Interface edits in a minibinder against UniProt O13629

The starting design was a helical minibinder of 99 residues, modelled with its first, third and fifth helices against a mostly helical patch of its target, the protein with UniProt accession O13629. Every structure here, and every gain, loss or tie, was computed rather than measured.

Target sequence: MLEAVTNPKSSLATFSKQLNGLLQAKVVVCKSVNPYFNLALENYLYENSTAKHCLLLYTNSPSVIIGRNQNPWVEANVKLCRDNFVNIIRRKSGGGTVFHDFGNLNYSVLMNREEFSHTENASIMIQALRNLGVHARLNQRHDIVLAQSQRKISGSAYKISRNRCYHHGTMLLNSDLEGVREYLRSPSTGILSKGVSSTRSPVSNTKLLKAEFIKQVISCFLLHKSHSTTTKPLSKPRASSKRLYDIEPKSVITLEQNDLLGVPSILKAVNELQSWEWTFGQTPSFKQHLESTELSVSMDISVVHGRLEKVIFSTPNATLEHELSSIPWTGLCYESGFANTFLISGIHSKEAISILKWISDSI

Starting design: DPEEKARELLEKAYELMRQGDYDEAVRMLQDAIQTARDIGDKEMQAVALAALGRAYERLGDKQRAMDYLEQAIRVAEQTNDEELILNIKYLLEWVKKEQ

The two are predicted to dock like this:
């Protein structure tokens, strides 16, 4: 396993051999909890893996993952996430916002486009769950739900191109389902957004041990894929683990982030995913309207690429309106407390200071 | 020259903060604080300390943000600029707020 081989002298030949092994692996278990690395690795394997099917398993530290075309200020409490070290990440696939923490397992099956099936990977997950005593089924939305309660335990999404695709999802094992609501509850008001909105479903934990679930998922995945390469179907499941003897151990790689520090395309992808320009700057253009009856002022904001493009104030006090309009708003990052910078950088009237504080309390 | 240097560092830091480049702003602000201290400009020192607190708040380091804002208040209280003191106190309370 790559983690066990932490001290071969690094050389170009040794690194190339490890990388080739990774690109041929049928299963990759990534031990990193860095969501930026894990999403970059998924895309790297999507683009470069030579295996017919590759299963990637990973866990992220607490993170809000927004879809490609979503507005983070509508979908999440951005300030609360930052204050509590919860990452906000824009993924490259579409769809709605999800929360990841140490209590869920993420799975991604990378395959050639002709191998794509809406239900095949769900059936593998359902079998792994059944082997551990959890009775689940696929619903009409392609979510995996508990059979009795109908509560969602796994959602998924797809990325499909001309030649390759992946089917990725989350399995709720022991996630903090109550805590996640606060991170996903936006405090923002007055936003007119063209971004994709999330659709939420009732969720539950399976309460399975992660290590046991990983073992079952790997076993079910490898067994299922070996059957798909033969013409002789198996008639029924076996009570014993005899079919595990067919699993080639070298086809399962455990990976750490440090094993891939020298891969330029992964490093570049991590840097992009971490950038403000990607996470916030790729937000579809939006507008926001705020009013204060107490201060007799309203503010209209246009935001493009996550930055203020136009700010218009309306107040009966023309001198104040002119003063507020003279502040260099254009180009400023749209973020919680963006007006606080002007509280310390200039001399403003007492009335303007009050409005700057109101803006800071509202955004 | 030192006075001009301190002003230039602070102006560059403000531009970086407006653009969201808080890591680089921290480096500039540290130099601005030291330069302001060297020339005895308490108002500039307080403003630079408050800006450093703001930068750390944006970087997610709430404890450092509060520490620098408290330092900024102490320095600002050595000036006669009551509005500066009140604005920095507002920023400290804003940082302390639970969501």
């Amino acid at each position: 396993m790559l983690e066990a081989v932490t001290n071969p002298k690094s050389s170009l030949a040794t690194f190339s051999k490890q990388l080739n092994g990774l690109l041929q692996a049928k299963v990759v278990v990534c031990k990193s909890v860095n969501p930026y690395f894990n999403l970059a690795l998924e895309n790297y394997l999507y683009e470069n893996s030579t295996a017919k099917h590759c299963l990637l398993l990973y866990t992220n530290s607490p993170s809000v993952i927004i879809g490609r075309n979503q507005n983070p200020w509508v979908e999440a409490n951005v300030k609360l996430c930052r204050d509590n070290f919860v990452n906000i990440i824009r993924r490259k696939s579409g769809g709605g916002t999800v929360f990841h923490d140490f209590g869920n397992l993420n799975y991604s099956v990378l395959m050639n486009r002709e191998e794509f099936s809406h239900t095949e990977n769900a059936s593998i997950m359902i079998q792994a769950l059944r082997n551990l005593g959890v009775h689940a089924r696929l619903n009409q939305r392609h979510d995996i739900v508990l059979a009795q309660s109908q509560r969602k335990i796994s959602g998924s999404a797809y990325k499909i191109s001309r030649n390759r695709c992946y089917h990725h999802g989350t399995m709720l094992l022991n996630s903090d389902l109550e805590g996640v609501r606060e991170y996903l509850r936006s405090p923002s008001t007055g936003i007119l957004s063209k971004g994709v909105s999330s659709t939420r479903s009732p969720v539950s934990n399976t309460k399975l041990l992660k290590a046991e679930f990983i073992k079952q998922v790997i076993s079910c995945f490898l067994l299922h894929k070996s059957h798909s390469t033969t013409t002789k179907p198996l008639s029924k499941p076996r009570a014993s683990s005899k079919r595990l003897y067919d699993i080639e151990p070298k086809s399962v790689i455990t990976l750490e982030q440090n094993d891939l520090l020298g891969v330029p395309s992964i490093l570049k992808a991590v840097n992009e995913l971490q950038s403000w320009e990607w996470t916030f700057g790729q937000t579809p253009s939006f507008k926001q309207h705020l009013e204060s009856t107490e201060l007799s002022v309203s503010m209209d904001i246009s935001v493009v690429h996550g930055r203020l493009e136009k700010v218009i104030f309306s107040t009966p006090n023309a001198t104040l309106e002119h003063e507020l309009s003279s502040i260099p708003w254009t180009g400023l990052c749209y973020e919680s407390g963006f007006a606080n910078t002007f509280l310390i950088s200039g001399i403003h009237s007492k009335e303007a200071i009050s409005i700057l504080k109101w803006i800071s309390d509202s955004i | 020259d030192p006075e001009e240097k301190a002003r230039e560092l602070l102006e560059k830091a403000y531009e970086l903060m407006r653009q969201g480049d808080y890591d680089e702003a921290v480096r500039m602000l540290q130099d601005a604080i030291q330069t302001a201290r060297d020339i005895g400009d308490k108002e500039m020192q307080a403003v630079a300390l408050a800006a450093l607190g703001r930068a750390y708040e944006r970087l997610g380091d709430k404890q450092r943000a509060m520490d620098y804002l408290e330092q900024a208040i102490r320095v600002a209280e050595q000036t006669n600029d009551e509005e500066l003191i009140l604005n920095i106190k507002y920023l400290l309370e804003w940082v302390k707020k639970e969501q």

Binder helix 1 lay along target P328, L332 and S345, and helix 3 crossed from target I344 to the charged E335 and R82. Helix 5 laid Y90 against target L343 and K357, and W94 against target K79, S336 and G337. Each round edited the incumbent, meaning the best design so far.

1. L86E changed a helix 5 leucine that had no consistent contact with the target. It was predicted to improve binding greatly, and the variant became the incumbent. The glutamate only grazed target K357, while binder L91 picked up target L343. An acid near that lysine plausibly suited the site, though so light a contact does not fully explain the size of the gain.

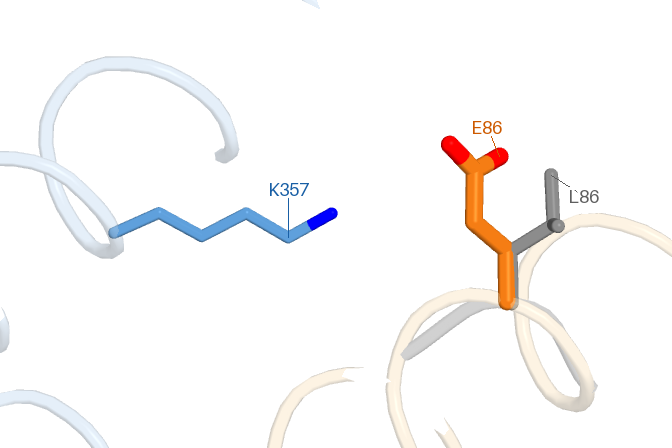
L86E beside target K357, with the old side chain gray, the new one orange and target residues blue. Each close-up shows one of several predicted models, with close polar atoms joined by dashes; the text follows the consensus of the predictions, so the two can differ.

2. G20F/W94Y replaced a loop glycine that brushed target C333, and the tryptophan that rested on target K79, S336, G337 and S360 and hydrogen bonded to the S360 backbone. Compared with the incumbent, the pair produced much looser predicted binding and was dropped. F20 lay against target W276 and C333, while Y94 made hydrogen bonds at target S336, G337 and S360 but lost K79. Giving up the broad indole may have been the cost, although the loop may also have needed glycine's flexibility.

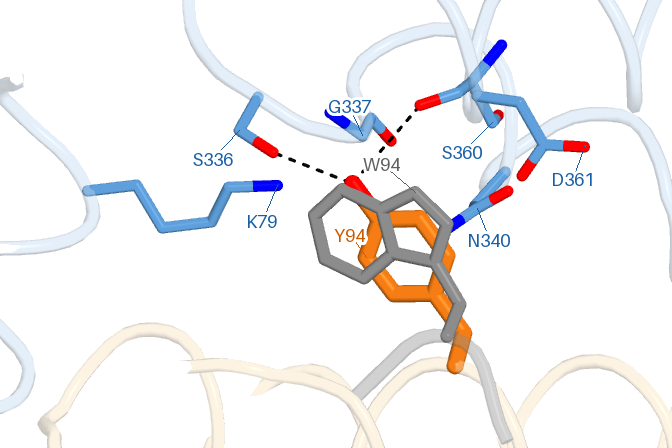
W94Y among target K79, S336, G337 and S360.

3. W94G removed that same helix 5 side chain from its seat between target K79 and S360. Should the binder carry it, the prediction ran, affinity would fall sharply, so the tryptophan stayed. The variant could not be placed on the target with confidence. Most likely the ring was an anchor, and glycine's poor fit in helices may have added to the damage.

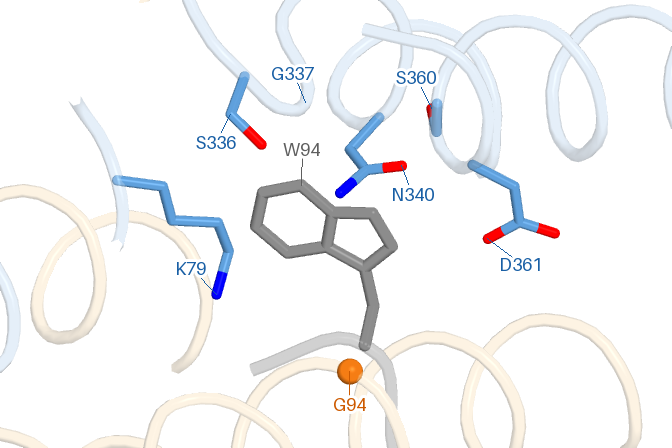
W94G with target K79, S336, G337 and S360.

4. N87H replaced a helix 5 asparagine that hydrogen bonded to target K357 and the backbone of target L343. It weakened predicted binding severely and was set aside. No reliable binding mode emerged, so there were no new contacts to trust. One reading is that the ring was too bulky for this spot.

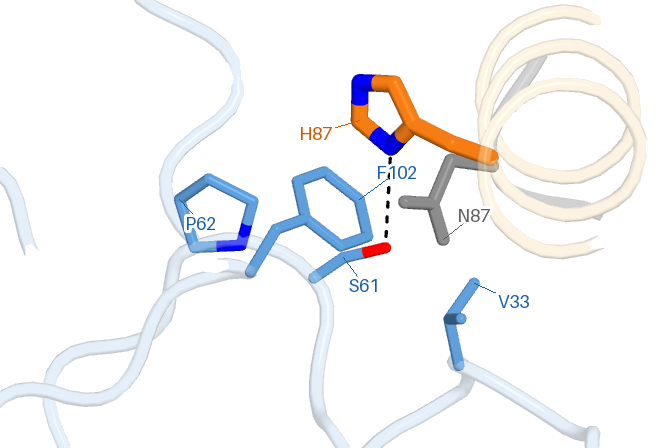
N87H with target V33, S61, P62 and F102, the previous binder superimposed on the variant's model.

5. R54Y/N87Y changed that asparagine along with helix 3's R54, which touched target N340 and hydrogen bonded to the backbone of target G337. Against the incumbent, this produced far looser computed binding and was not kept. Y54 retained both contacts and added target T341, and Y87 met target L343 and I344, but binder R18 lost its hydrogen bonds to target P328 and T330. The new contacts alone do not explain the drop. A ring at 87 may again have been too large, though neither edit was tested alone.

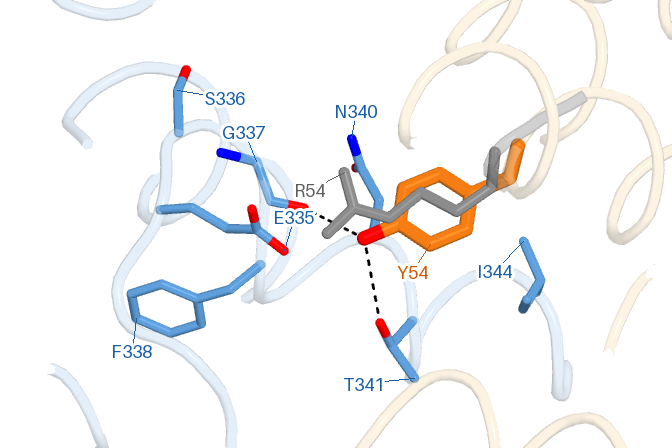
R54Y near target G337, N340 and T341.

6. E83I/N87V altered helix 5 at E83, which only skimmed target H348, K350 and I353, and at N87, with its bonds to target L343 and K357. With both edits, affinity was expected to rise, and this became the incumbent. I83 settled against target K350 and V87 against target L343 and I353, while binder E86 formed a salt bridge with target K357. Compact hydrophobic groups probably suited this largely nonpolar patch, and removing the asparagine may have freed the lysine for E86. The credit belongs to the pair.

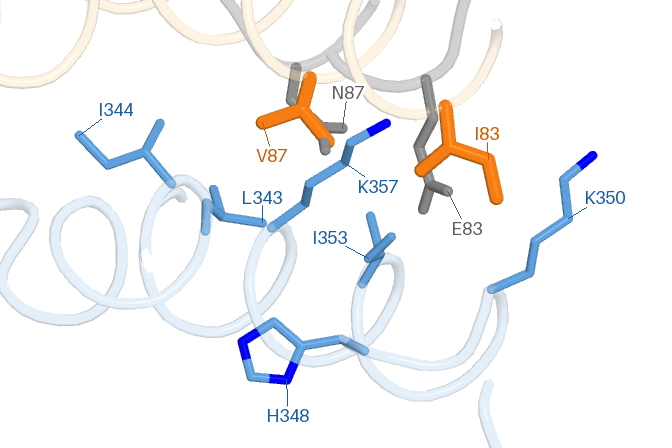
E83I/N87V facing target L343, K350, I353 and K357.

7. A50M/K97R enlarged two residues in marginal contact, helix 3's A50 with target I344 and the C-terminal loop's K97 with target D361. The edits had essentially no effect on predicted binding, and the incumbent stood. M50 pressed against I344 and R97 formed a salt bridge with D361, but binder R18 came away from target P328 and L332. Gains and losses may have cancelled.

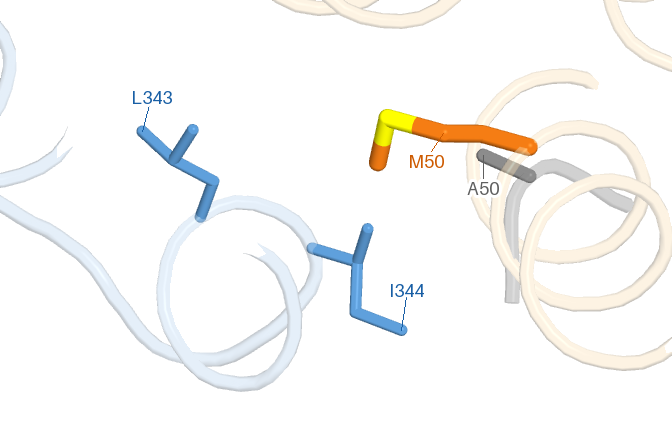
A50M next to target L343 and I344.

8. R54F/L91N replaced the arginine that engaged target G337, N340 and T341, and a helix 5 leucine lying on target N340 and I344. Relative to the incumbent, it produced slightly looser modelled binding and was left behind. F54 covered the arginine's partners without its hydrogen bonds, and N91 hydrogen bonded to N340 but lost I344. The new bond perhaps fell a little short of repaying those losses.

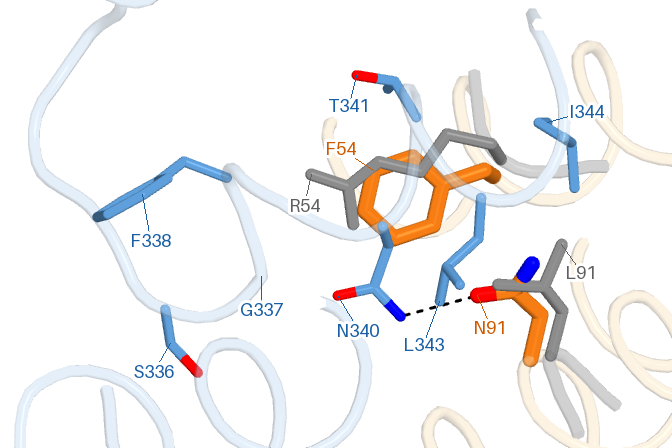
R54F/L91N around target G337, N340, T341 and I344.

9. R54M/L91N revisited the same arginine and leucine, both in contact with target N340. With this pair, affinity was expected to hold steady, so nothing was carried forward. M54 leaned on N340, and N91 hydrogen bonded to both its side chain and its backbone. Only position 54 differed from round 8, which suggests that a flexible chain fitted there slightly better than a rigid ring.

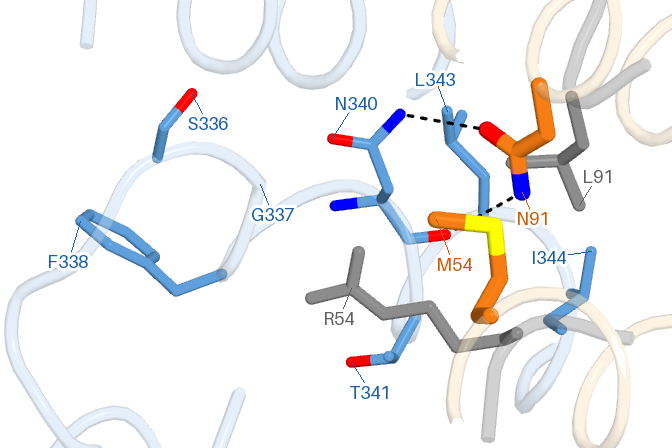
R54M/L91N around target G337, N340, T341 and I344.

10. L91K put a lysine where the leucine had touched target N340 and I344. It was predicted to weaken binding drastically and was discarded. The model gave no dependable placement. Since neutral asparagine had been tolerated alongside R54M, the likely trouble was a long, charged side chain within the interface, more than polarity as such.

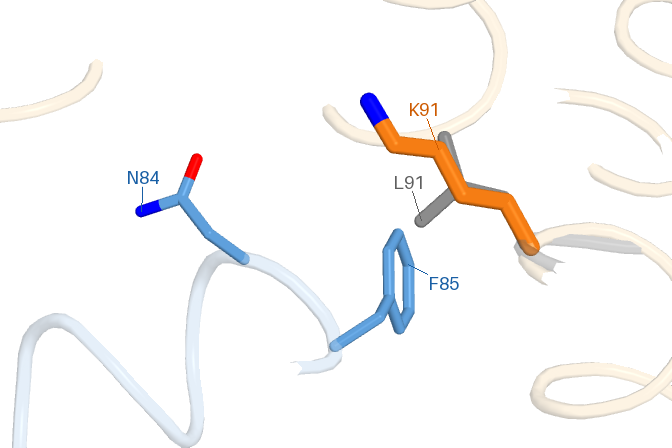
L91K with target N84 and F85, the previous binder superimposed on the variant's model.

11. Y14F/R54L changed helix 1's Y14, which lay on target I344 and S345 and hydrogen bonded to the I344 backbone, and R54, with its bonds to target G337 and T341. Compared with the incumbent, the pair produced tighter predicted binding and took its place. F14 kept the tyrosine's packing, L54 sat on target N340 and T341, and binder M17 and A50 gained contact with T341 and I344, respectively. Close nonpolar packing apparently outweighed the lost hydrogen bonds, though each edit's share is unknown.

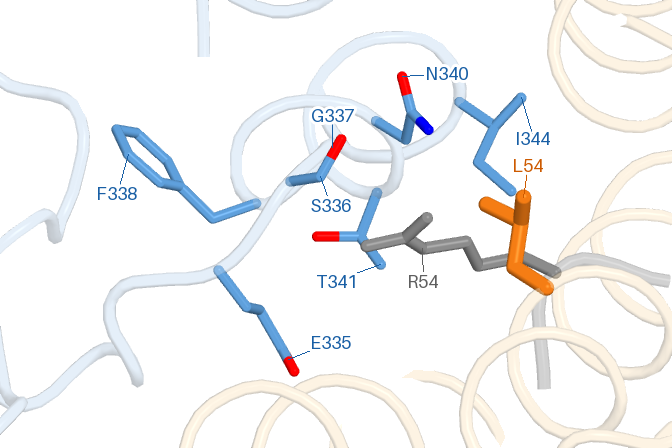
R54L beside target G337, N340 and T341.

12. R18T/E98L exchanged a helix 1 arginine resting on target P328, L332 and F342, and a glutamate in the C-terminal loop with no stable partner. Should the binder carry both, its computed affinity would stay about level, so the incumbent remained. T18 reached only L332, while L98 found target K79 and D83. Extra contact at the tail may have offset what the shorter threonine gave up.

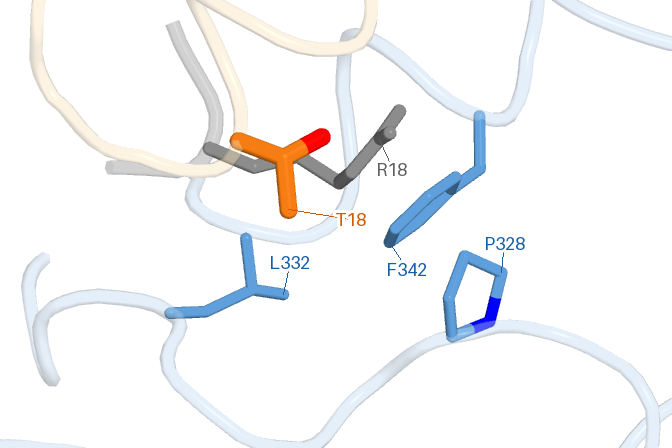
R18T with target P328, L332 and F342.

13. Y22N/V47I replaced helix 2's Y22, hydrogen bonded to target E335, and helix 3's V47, which touched target I344. The edits had no appreciable effect on modelled binding and were not retained. N22 made no lasting contact, and I47 stayed on I344. The tyrosine's bond was probably dispensable, though compensation by the isoleucine cannot be excluded.

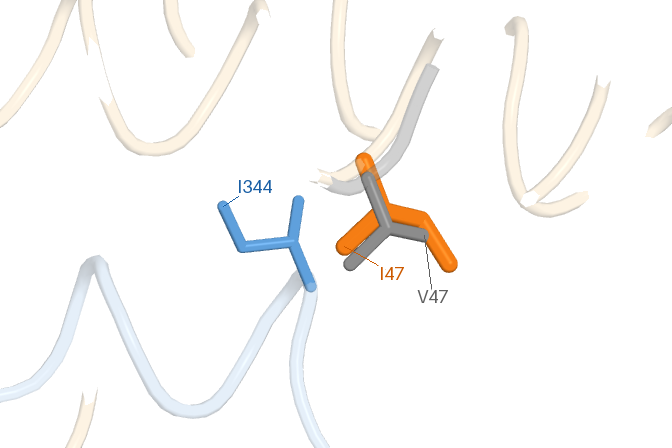
V47I against target I344.

14. R18Y placed an aromatic ring where the arginine met target P328, L332 and F342. It produced predicted binding about equivalent to that of the incumbent, which was kept. Y18 contacted target L332, T341 and F342 and hydrogen bonded to target S345, while binder M17 and L54 lost T341. The tyrosine seems mostly to have redistributed the packing.

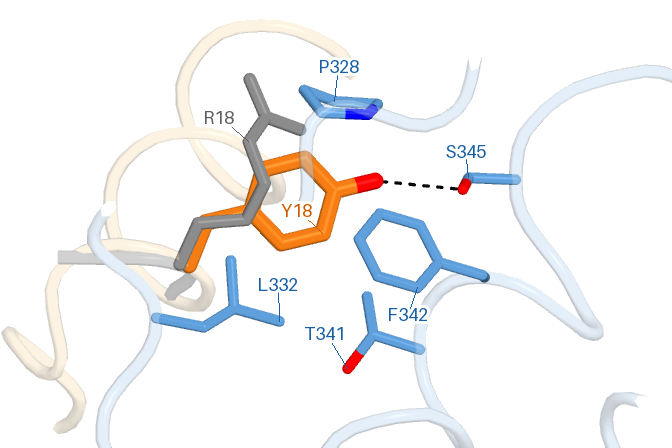
R18Y among target P328, L332, T341, F342 and S345.

The best design overall came from round 11. It carried Y14F/R54L/E83I/L86E/N87V, had a confidently modelled interface, and ranked far above the start in predicted binding.

Final design: DPEEKARELLEKAFELMRQGDYDEAVRMLQDAIQTARDIGDKEMQAVALAALGLAYERLGDKQRAMDYLEQAIRVAEQTNDEILIEVIKYLLEWVKKEQ

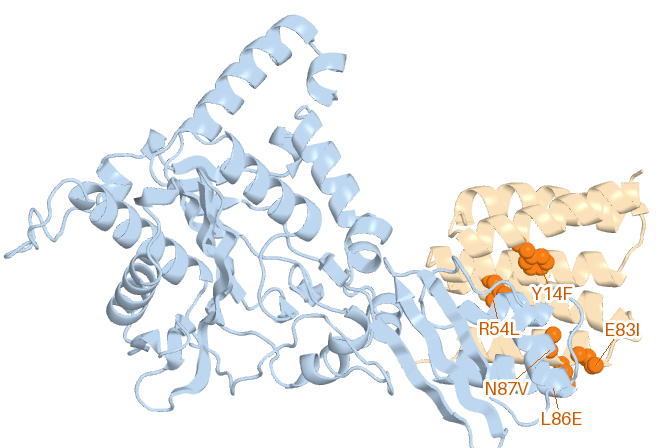
The whole final complex, with the target pale blue, the binder pale orange and the side chains that differ from the start as orange spheres.

Against this target, the predictions favored an interface built around binder helix 5. That meant tryptophan at 94 between target K79 and S360, an acid at 86 near target K357, and the aliphatic pair I83 and V87 by target K350 and L343. Position 91 was best left uncharged, with leucine on target N340. Binder Y90 also made broad contact but was never varied. On helices 1 and 3, the predictions favored F14 together with L54, presenting a nonpolar surface to target N340, T341, I344 and S345.

The edits tried at binder positions 18, 22, 47, 50, 97 and 98 made little net difference, even when they added contacts. The predictions argued most clearly against glycine at 94, histidine at 87 and lysine at 91. On evidence from paired edits only, they also disfavored tyrosine at 87 or 94, phenylalanine at 20 and aromatic rings at 54.